The surface covered by this nanobody lay partly on helices and partly on strands of its target, a NIPSNAP domain-containing protein from an unclassified Treponema. Exposed hydrophobic side chains ran across it, flanked by acidic ones.

Target sequence, possibly a single domain of the protein: MVYLIRNVRVTGDWEKMESAAGDFVKHWAKQPQARSVEAWGNIAGPQDAYRFVAKFDSLADEEKFSLGLMEDKGYWEVMTRFIEVFSLEDDELVRTMD

Starting nanobody: QVQLQESGGGTVQPGGSLKLSCSAAPERPLLYPEVGWFRQAPGQEREFVAGIIWKIDVTYYADSVKGRFTISRDNAMNAVYLQMNSVKAEDTAVYYCAASRHGTKTTKERLYSYWGQGTQVTVSS

In silico complex, binder last:
């Protein structure tokens, strides 16, 4: 399995955080190649850190996912709001090691 | 390995202007929503200069170049430009363009996936 993990910090308006995160997840989840899409918050640890996690069968599926987002007009409208709330810490592309 | 191509580097007098260009093989800039310019002076770490998220028309700049440099995109030419005005001696560096898939206004060079080989800009009398 392959995972795309977007690590972010809330650096903007906290009142808009849940809406921005929800809309972001919705557009990632619309892409047919993602097996699942989730947003993770910390129970313990930095309370301003969040992760957006997409699961794929393969790296090729992740590539198609990313290309599909480029053509999603609604996604780029969400990204305008996303960058006002979140700052990117890191993007990670990882695999299971079984 | 995919490479970006910078052009337009050269020697320019202090207070002068220079325009750098960044392009790739067909559709590479279209695949990546964000293009940034970085620079490296001798003995220095590579630093962010300017970036553009062309999908949403957002530009952003390092404080050291704000008001003097302008980043722009030409949709017809599929190219990104850095207009350097009022150049100073401290602008002397190798300039690199780079592409990022994130579209998040990142200034962190490790988050840029594709890089050019660089073009020299020398500001001298």
């Amino acid at each position: 399995m392959v995972y795309l993990i977007r690590n972010v910090r809330v650096t903007g308006d906290w009142e808009k955080m849940e809406s921005a995160a929800g809309d972001f997840v919705k557009h990632w989840a619309k892409q047919p190649q993602a097996r699942s899409v989730e947003a993770w918050g910390n129970i313990a640890g930095p309370q301003d850190a969040y992760r957006f996690v997409a699961k794929f069968d393969s790296l090729a599926d992740e590539e198609k996912f990313s290309l599909g987002l480029m053509e999603d007009k609604g996604y780029w409208e969400v990204m305008t709001r996303f960058i006002e709330v979140f700052s990117l810490e890191d993007d990670e592309l990882v695999r299971t090691m079984d | 390995q995919v490479q970006l191509q910078e052009s337009g580097g050269g020697t320019v007098q202090p207070g002068g202007s220079l325009k750098l260009s960044c392009s790739a093989a067909p559709e590479r800039p279209l695949l990546y929503p964000e293009v940034g310019w970085f620079r490296q002076a001798p003995g220095q770490e590579r630093e962010f200069v300017a970036g553009i998220i062309w999908k949403i028309d957002v530009t952003y700049y390092a404080d050291s170049v704000k008001g003097r440099f302008t980043i722009s995109r030409d949709n017809a030419m599929n190219a990104v430009y850095l207009q350097m005005n009022s150049v100073k001696a401290e602008d002397t560096a190798v300039y690199y363009c780079a592409a990022s898939r994130h579209g998040t206004k990142t200034t962190k060079e490790r988050l840029y996936s594709y890089w050019g080989q660089g073009t020299q800009v020398t500001v001298s009398s």

Residues are numbered sequentially along each chain, without an antibody numbering scheme. Every structure and effect described here came from computational prediction, and none was measured.

At the start, the binder's CDR1 and CDR2 rested on the helical part, around target M70, W76 and I83. CDR3 reached target E62 and S66 and the strand from L88 to D91. Each variant was a mutation of the template, meaning the best design up to that point.

The first variant carried H102L, which tended to leave predicted binding alone. Binder H102, in CDR3, had packed against target L88 and D91 and hydrogen-bonded to D91. Leucine has no polar group to make that bond and kept only the packing on D91, so the bond seemed dispensable. The template stayed as it was.

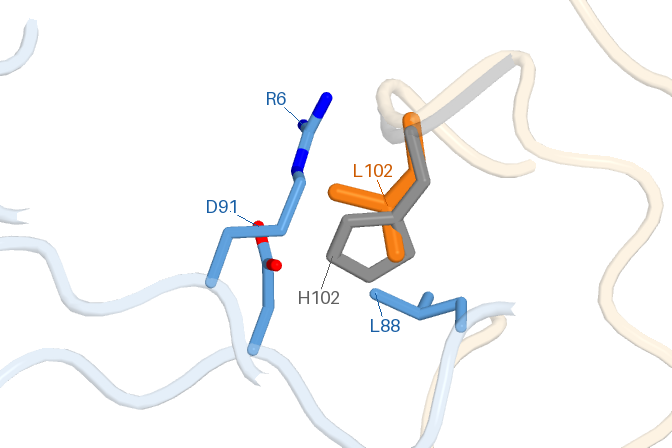
H102L near target R6, L88 and D91, with the old side chain in gray, the new one in orange and target residues in blue. In every panel, a dashed line is a polar contact in that particular model; the discussion ignores those that don't recur across predictions.

Predicted binding under L111I was preserved. The CDR3 leucine had lain against target L88 and D90, whereas isoleucine only grazed D91. A hydrophobic side chain of the same size was apparently acceptable in this design despite the looser contact, but the template kept its leucine.

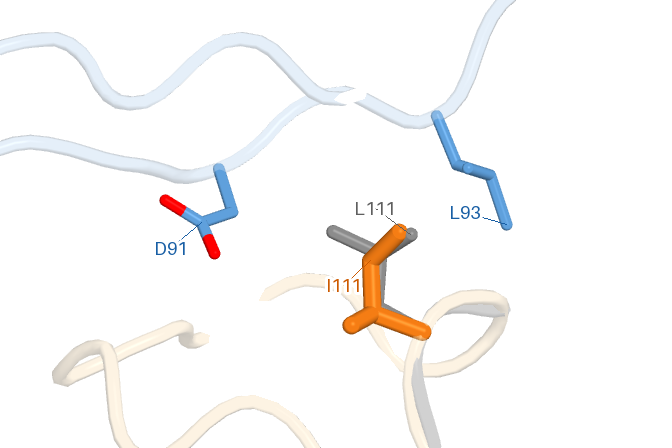
L111I near target D91 and L93, with the old binder laid onto the new pose.

K108R brought no computed change from the template and was not retained. The CDR3 lysine had formed a salt bridge with target E89 and a hydrogen bond to its backbone. Arginine made both and added some packing on E89, suggesting that either positive side chain could serve this acidic strand.

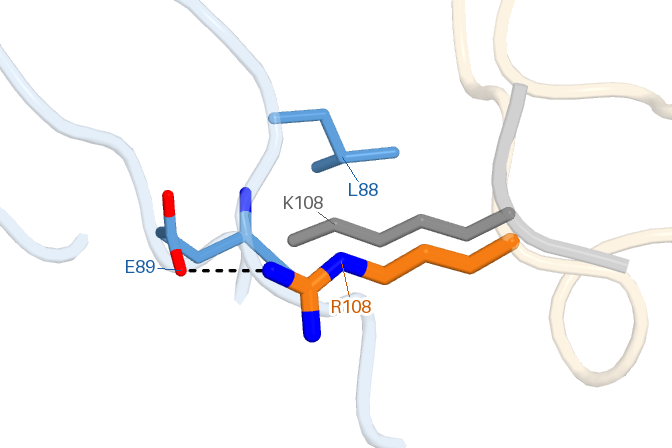
K108R beside target L88 and E89.

Next came I53V, which made little difference to modelled binding. Binder I53, in CDR2, had only brushed target W76 and I83, and the shorter valine made no lasting contact. There had probably been little to lose, and the isoleucine remained.

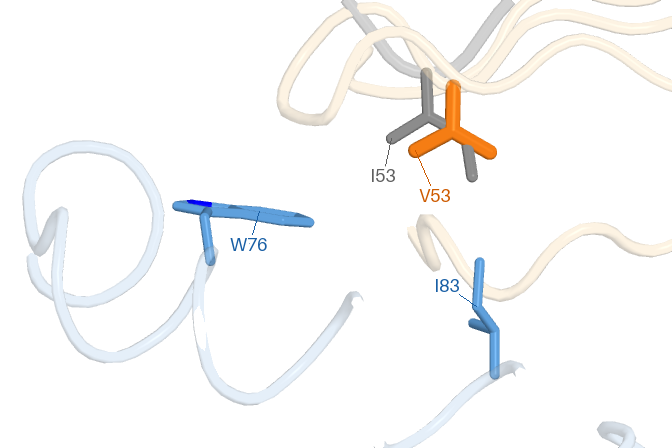
I53V with target W76 and I83.

Under V58T, binding was expected to hold steady. The CDR2 valine had packed on target I83, while threonine, similar in shape but with a hydroxyl in place of one methyl group, scarcely reached it. That contact seemed to contribute little. The starting design was still the template.

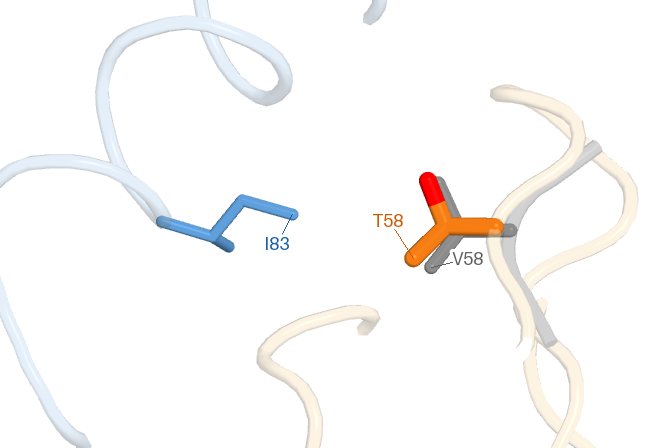
V58T next to target I83.

R101K was a predicted improvement on the template. In CDR3, the arginine had made a salt bridge with target E62 and a hydrogen bond to S66. Lysine showed neither in this model and only skimmed M70. Elsewhere, binder Y32 took over from P33 in packing on target M70, and binder K55 gained a salt bridge with target E71. The benefit may have come from this resettling of the loops, since the lysine's own contacts did not explain it. The variant became the template.

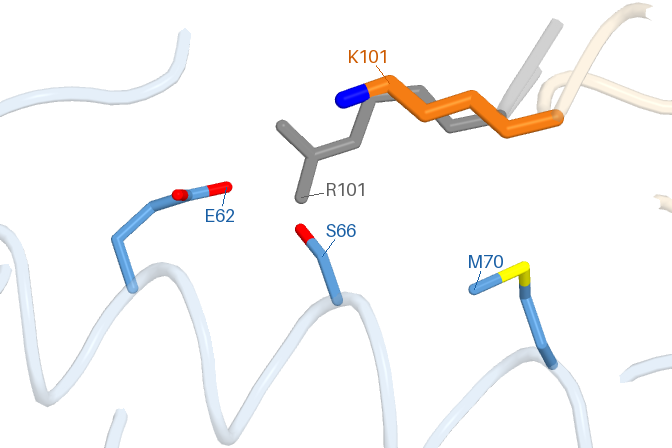
R101K with target E62, S66 and M70.

On that template, L111V weakened predicted binding sharply and was discarded. Valine still packed on target L88 and D90, as leucine had, although binder Y32 lost its contact with target M70. The local contacts did not account for so large a drop. Isoleucine had been tolerated earlier, so the smaller volume of valine may have mattered, though the two were tested on different templates.

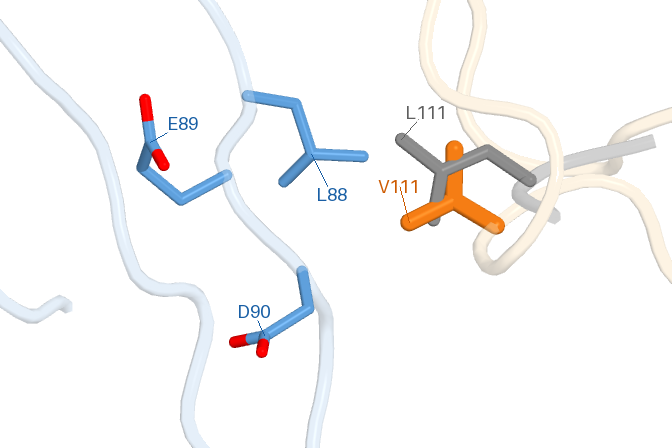
L111V against target L88, E89 and D90.

Modelled binding under K108L was impaired. In this template, the lysine paired with target E89 and hydrogen-bonded to the backbone of L88. Leucine could do neither and made only glancing contact with both residues. Together with the neutral arginine result, this pointed to a need for a positive hydrogen-bond donor, and K108 was kept.

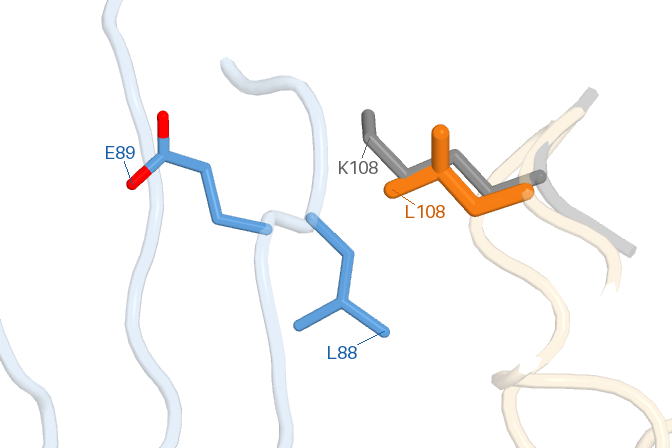
K108L beside target L88 and E89.

Y32K was a computed step back from the template. The CDR1 tyrosine had rested on target M70, and lysine found no stable partner. An aromatic ring offers methionine a broad surface that a flexible, charged side chain probably could not replace. The tyrosine stayed.

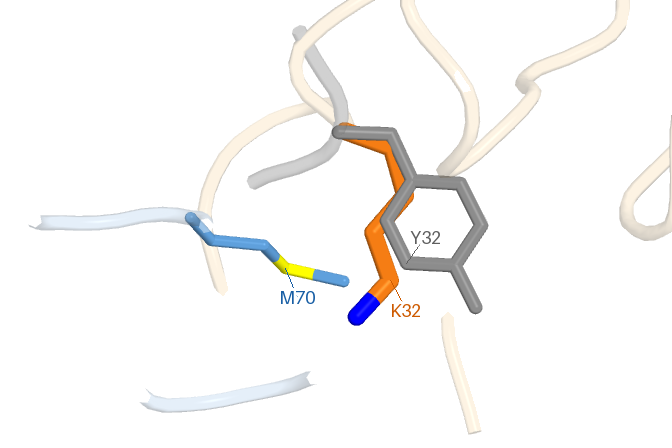
Y32K near target M70.

Another variant carried L111K, which was predicted to worsen binding greatly. Leucine had packed on target L88 and D90, but with lysine the binder could not be placed reliably, so no new contacts could be read. A positive charge might seem a natural match for the acidic strand, yet the position appeared to need its hydrophobic side chain. The mutation was dropped.

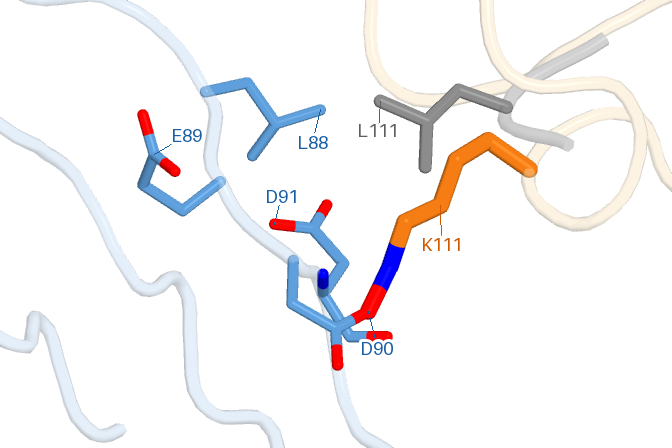
L111K with target L88, E89, D90 and D91.

Binding under K55P was predicted to be weaker. The CDR2 lysine had hydrogen-bonded to the backbone of target M70, formed a salt bridge with E71 and packed on W76. Proline kept only the W76 contact, while binder K108 gained a hydrogen bond to the target E89 backbone. The lost polar contacts, or the constraint that proline places on a loop, could explain the decline. K55 was retained.

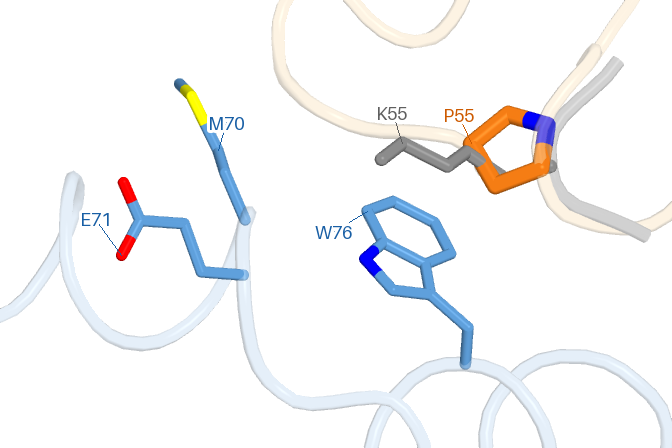
K55P with target M70, E71 and W76.

L111F was a regression from the template in modelled binding and was set aside. Phenylalanine packed on target L88 and D90 just as leucine had, but binder K108 lost its salt bridge with target E89. The larger ring may have shifted the neighbouring part of CDR3, so hydrophobicity alone did not seem sufficient here.

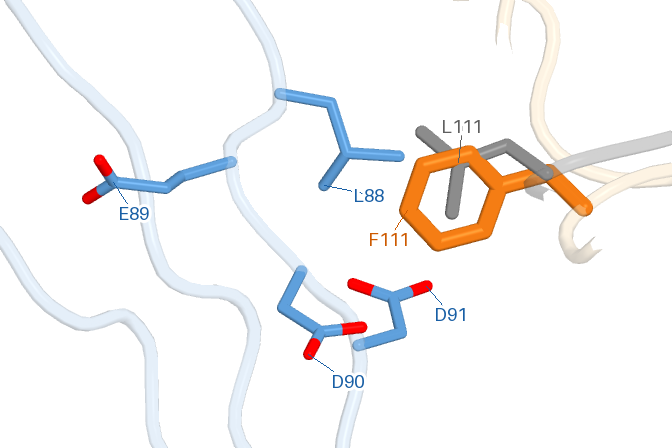
L111F against target L88, E89, D90 and D91.

P33K lowered predicted binding steeply. The CDR1 proline had sat against target W76, and the lysine variant gave no trustworthy binding arrangement. Proline both stiffens a loop and presents a compact nonpolar ring to a tryptophan, and losing either property could have been responsible. The template kept P33.

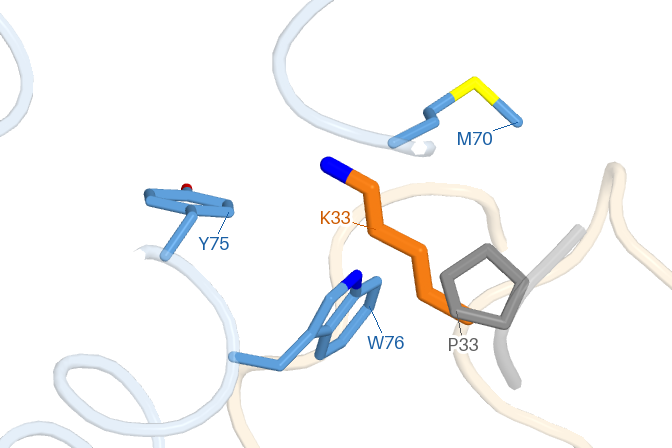
P33K near target M70, Y75 and W76.

Computed binding under G103R was severely impaired. The CDR3 glycine had been in faint contact with target W76, M79 and I83, and with arginine the position of the binder became uncertain. There may have been no room for a long, charged side chain against that hydrophobic patch, or the loop may have needed the backbone freedom of glycine. The mutation was not taken forward.

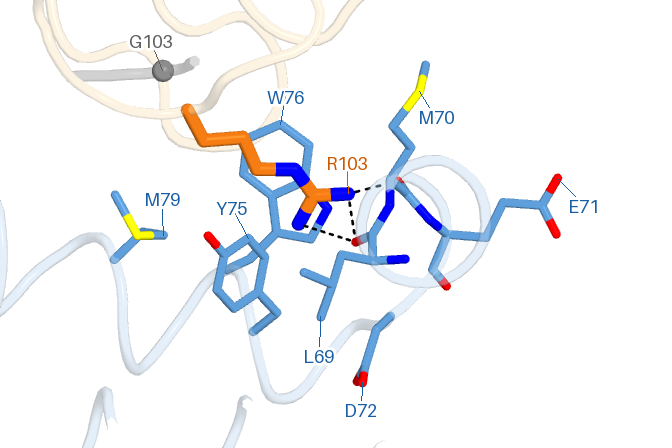
G103R with nearby target residues, including M70, Y75, W76 and M79.

T104M improved on the template in predicted binding. The CDR3 threonine had packed only on target L88. Methionine kept that contact and reached R6, M79, F82, I83, F86 and S87, its long, flexible side chain apparently filling a largely hydrophobic recess between helix and strands. Around target M70, binder P33, W54 and K55 gained packing while Y32 lost it, and the salt bridge from K55 to target E71 disappeared. R101K+T104M became the template.

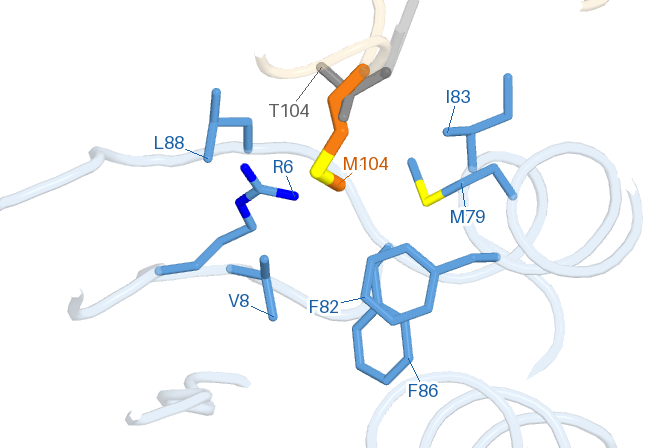
T104M among target R6, V8, M79, F82, I83, F86 and L88.

The following variant carried L111W, which cut expected binding heavily and was rejected. Tryptophan still lay on target L88 and D90, but binder K108 lost its hydrogen bond to the E89 backbone. Binder W54 and K55 also stopped packing on target M70, while Y32 returned to it. As with phenylalanine, a bulky ring seemed to disturb contacts beyond its own.

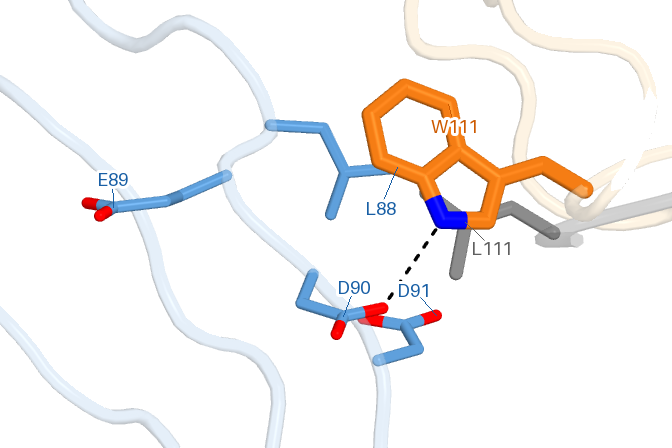
L111W against target L88, E89, D90 and D91.

Predicted binding under H102L, now tried on the R101K+T104M template, was improved. Histidine had packed on target R6, L88 and D91 and hydrogen-bonded to D91, whereas leucine again only packed on D91. Binder K101 gained packing on target S66 and M70, Y32 replaced W54 and K55 in packing on M70, and M104 lost touch with target F86. The leucine's own contacts did not explain the gain. Since the same mutation had been neutral at the start, its value probably depended on one or both of the changes nearby in CDR3. It joined the template.

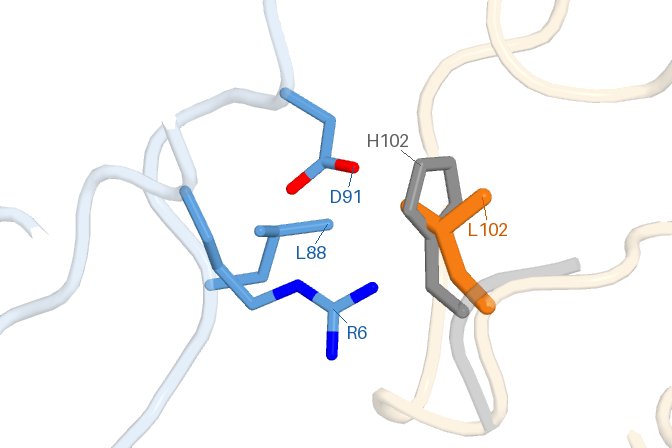
H102L on the R101K+T104M template, near target R6, L88 and D91.

M104N was a large computed regression from the template. Methionine had packed on target R6, M79, F82, I83 and L88. The shorter, polar asparagine reached only M79 and L88, and binder T106 lost its packing on L88 as well. Like the comparison with threonine, this suggested that the recess favored a long nonpolar side chain. M104 stayed.

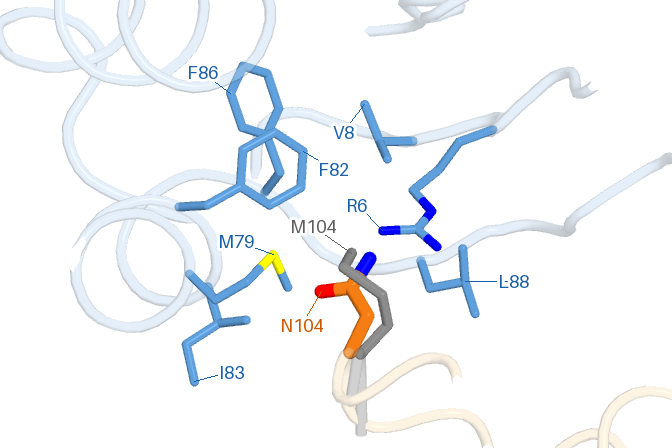
M104N among target R6, V8, M79, F82, I83, F86 and L88.

R110N tended to leave modelled binding where it was. The CDR3 arginine had formed a salt bridge with target D90, and asparagine made no persistent contact. That bridge seemed to add little, perhaps because binder K108 also paired with the acidic strand. The template was left unchanged.

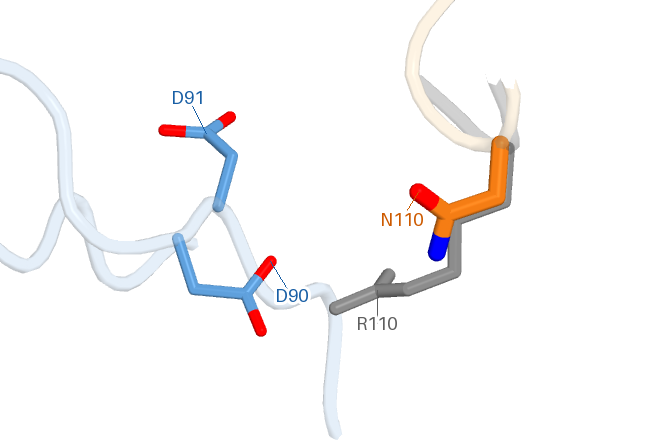
R110N near target D90 and D91.

The best design overall was R101K+H102L+T104M, with far better predicted binding than the start and a confidently modelled interface.

Final nanobody: QVQLQESGGGTVQPGGSLKLSCSAAPERPLLYPEVGWFRQAPGQEREFVAGIIWKIDVTYYADSVKGRFTISRDNAMNAVYLQMNSVKAEDTAVYYCAASKLGMKTTKERLYSYWGQGTQVTVSS

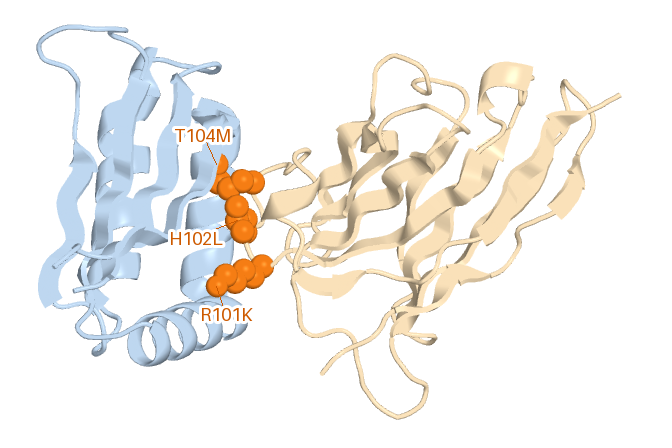
The whole final complex, with the target in pale blue, the binder in pale orange and the side chains that differ from the start as orange spheres.

In the final model, binder K101 made the salt bridge with target E62 and the hydrogen bond to S66 that it had lacked when first introduced. K108 paired with target D90 and bonded to the E89 backbone, and L111 no longer showed clear packing on the target. Individual contacts thus shifted between models and were an incomplete guide to what a position contributed.

For this target, the predictions favored a long hydrophobic side chain at binder position 104, with methionine reaching target R6, M79, F82, I83 and L88. Nearby, they favored glycine at 103, lysine over arginine at 101, and leucine at 102 once K101 and M104 were present. On the helical side they favored binder Y32 and P33 against target M70 and W76, with K55 bonding to the M70 backbone. The acidic strand was best met by a positive residue at 108, and position 111 by leucine, with isoleucine tolerated in the starting design. The mutations tried at 53, 58 and 110 mattered little.

The predictions argued against short polar residues at 104, lysine at 32 or 33, arginine at 103, proline at 55 and leucine at 108. At 111, the smaller, aromatic and charged replacements all lowered expected binding.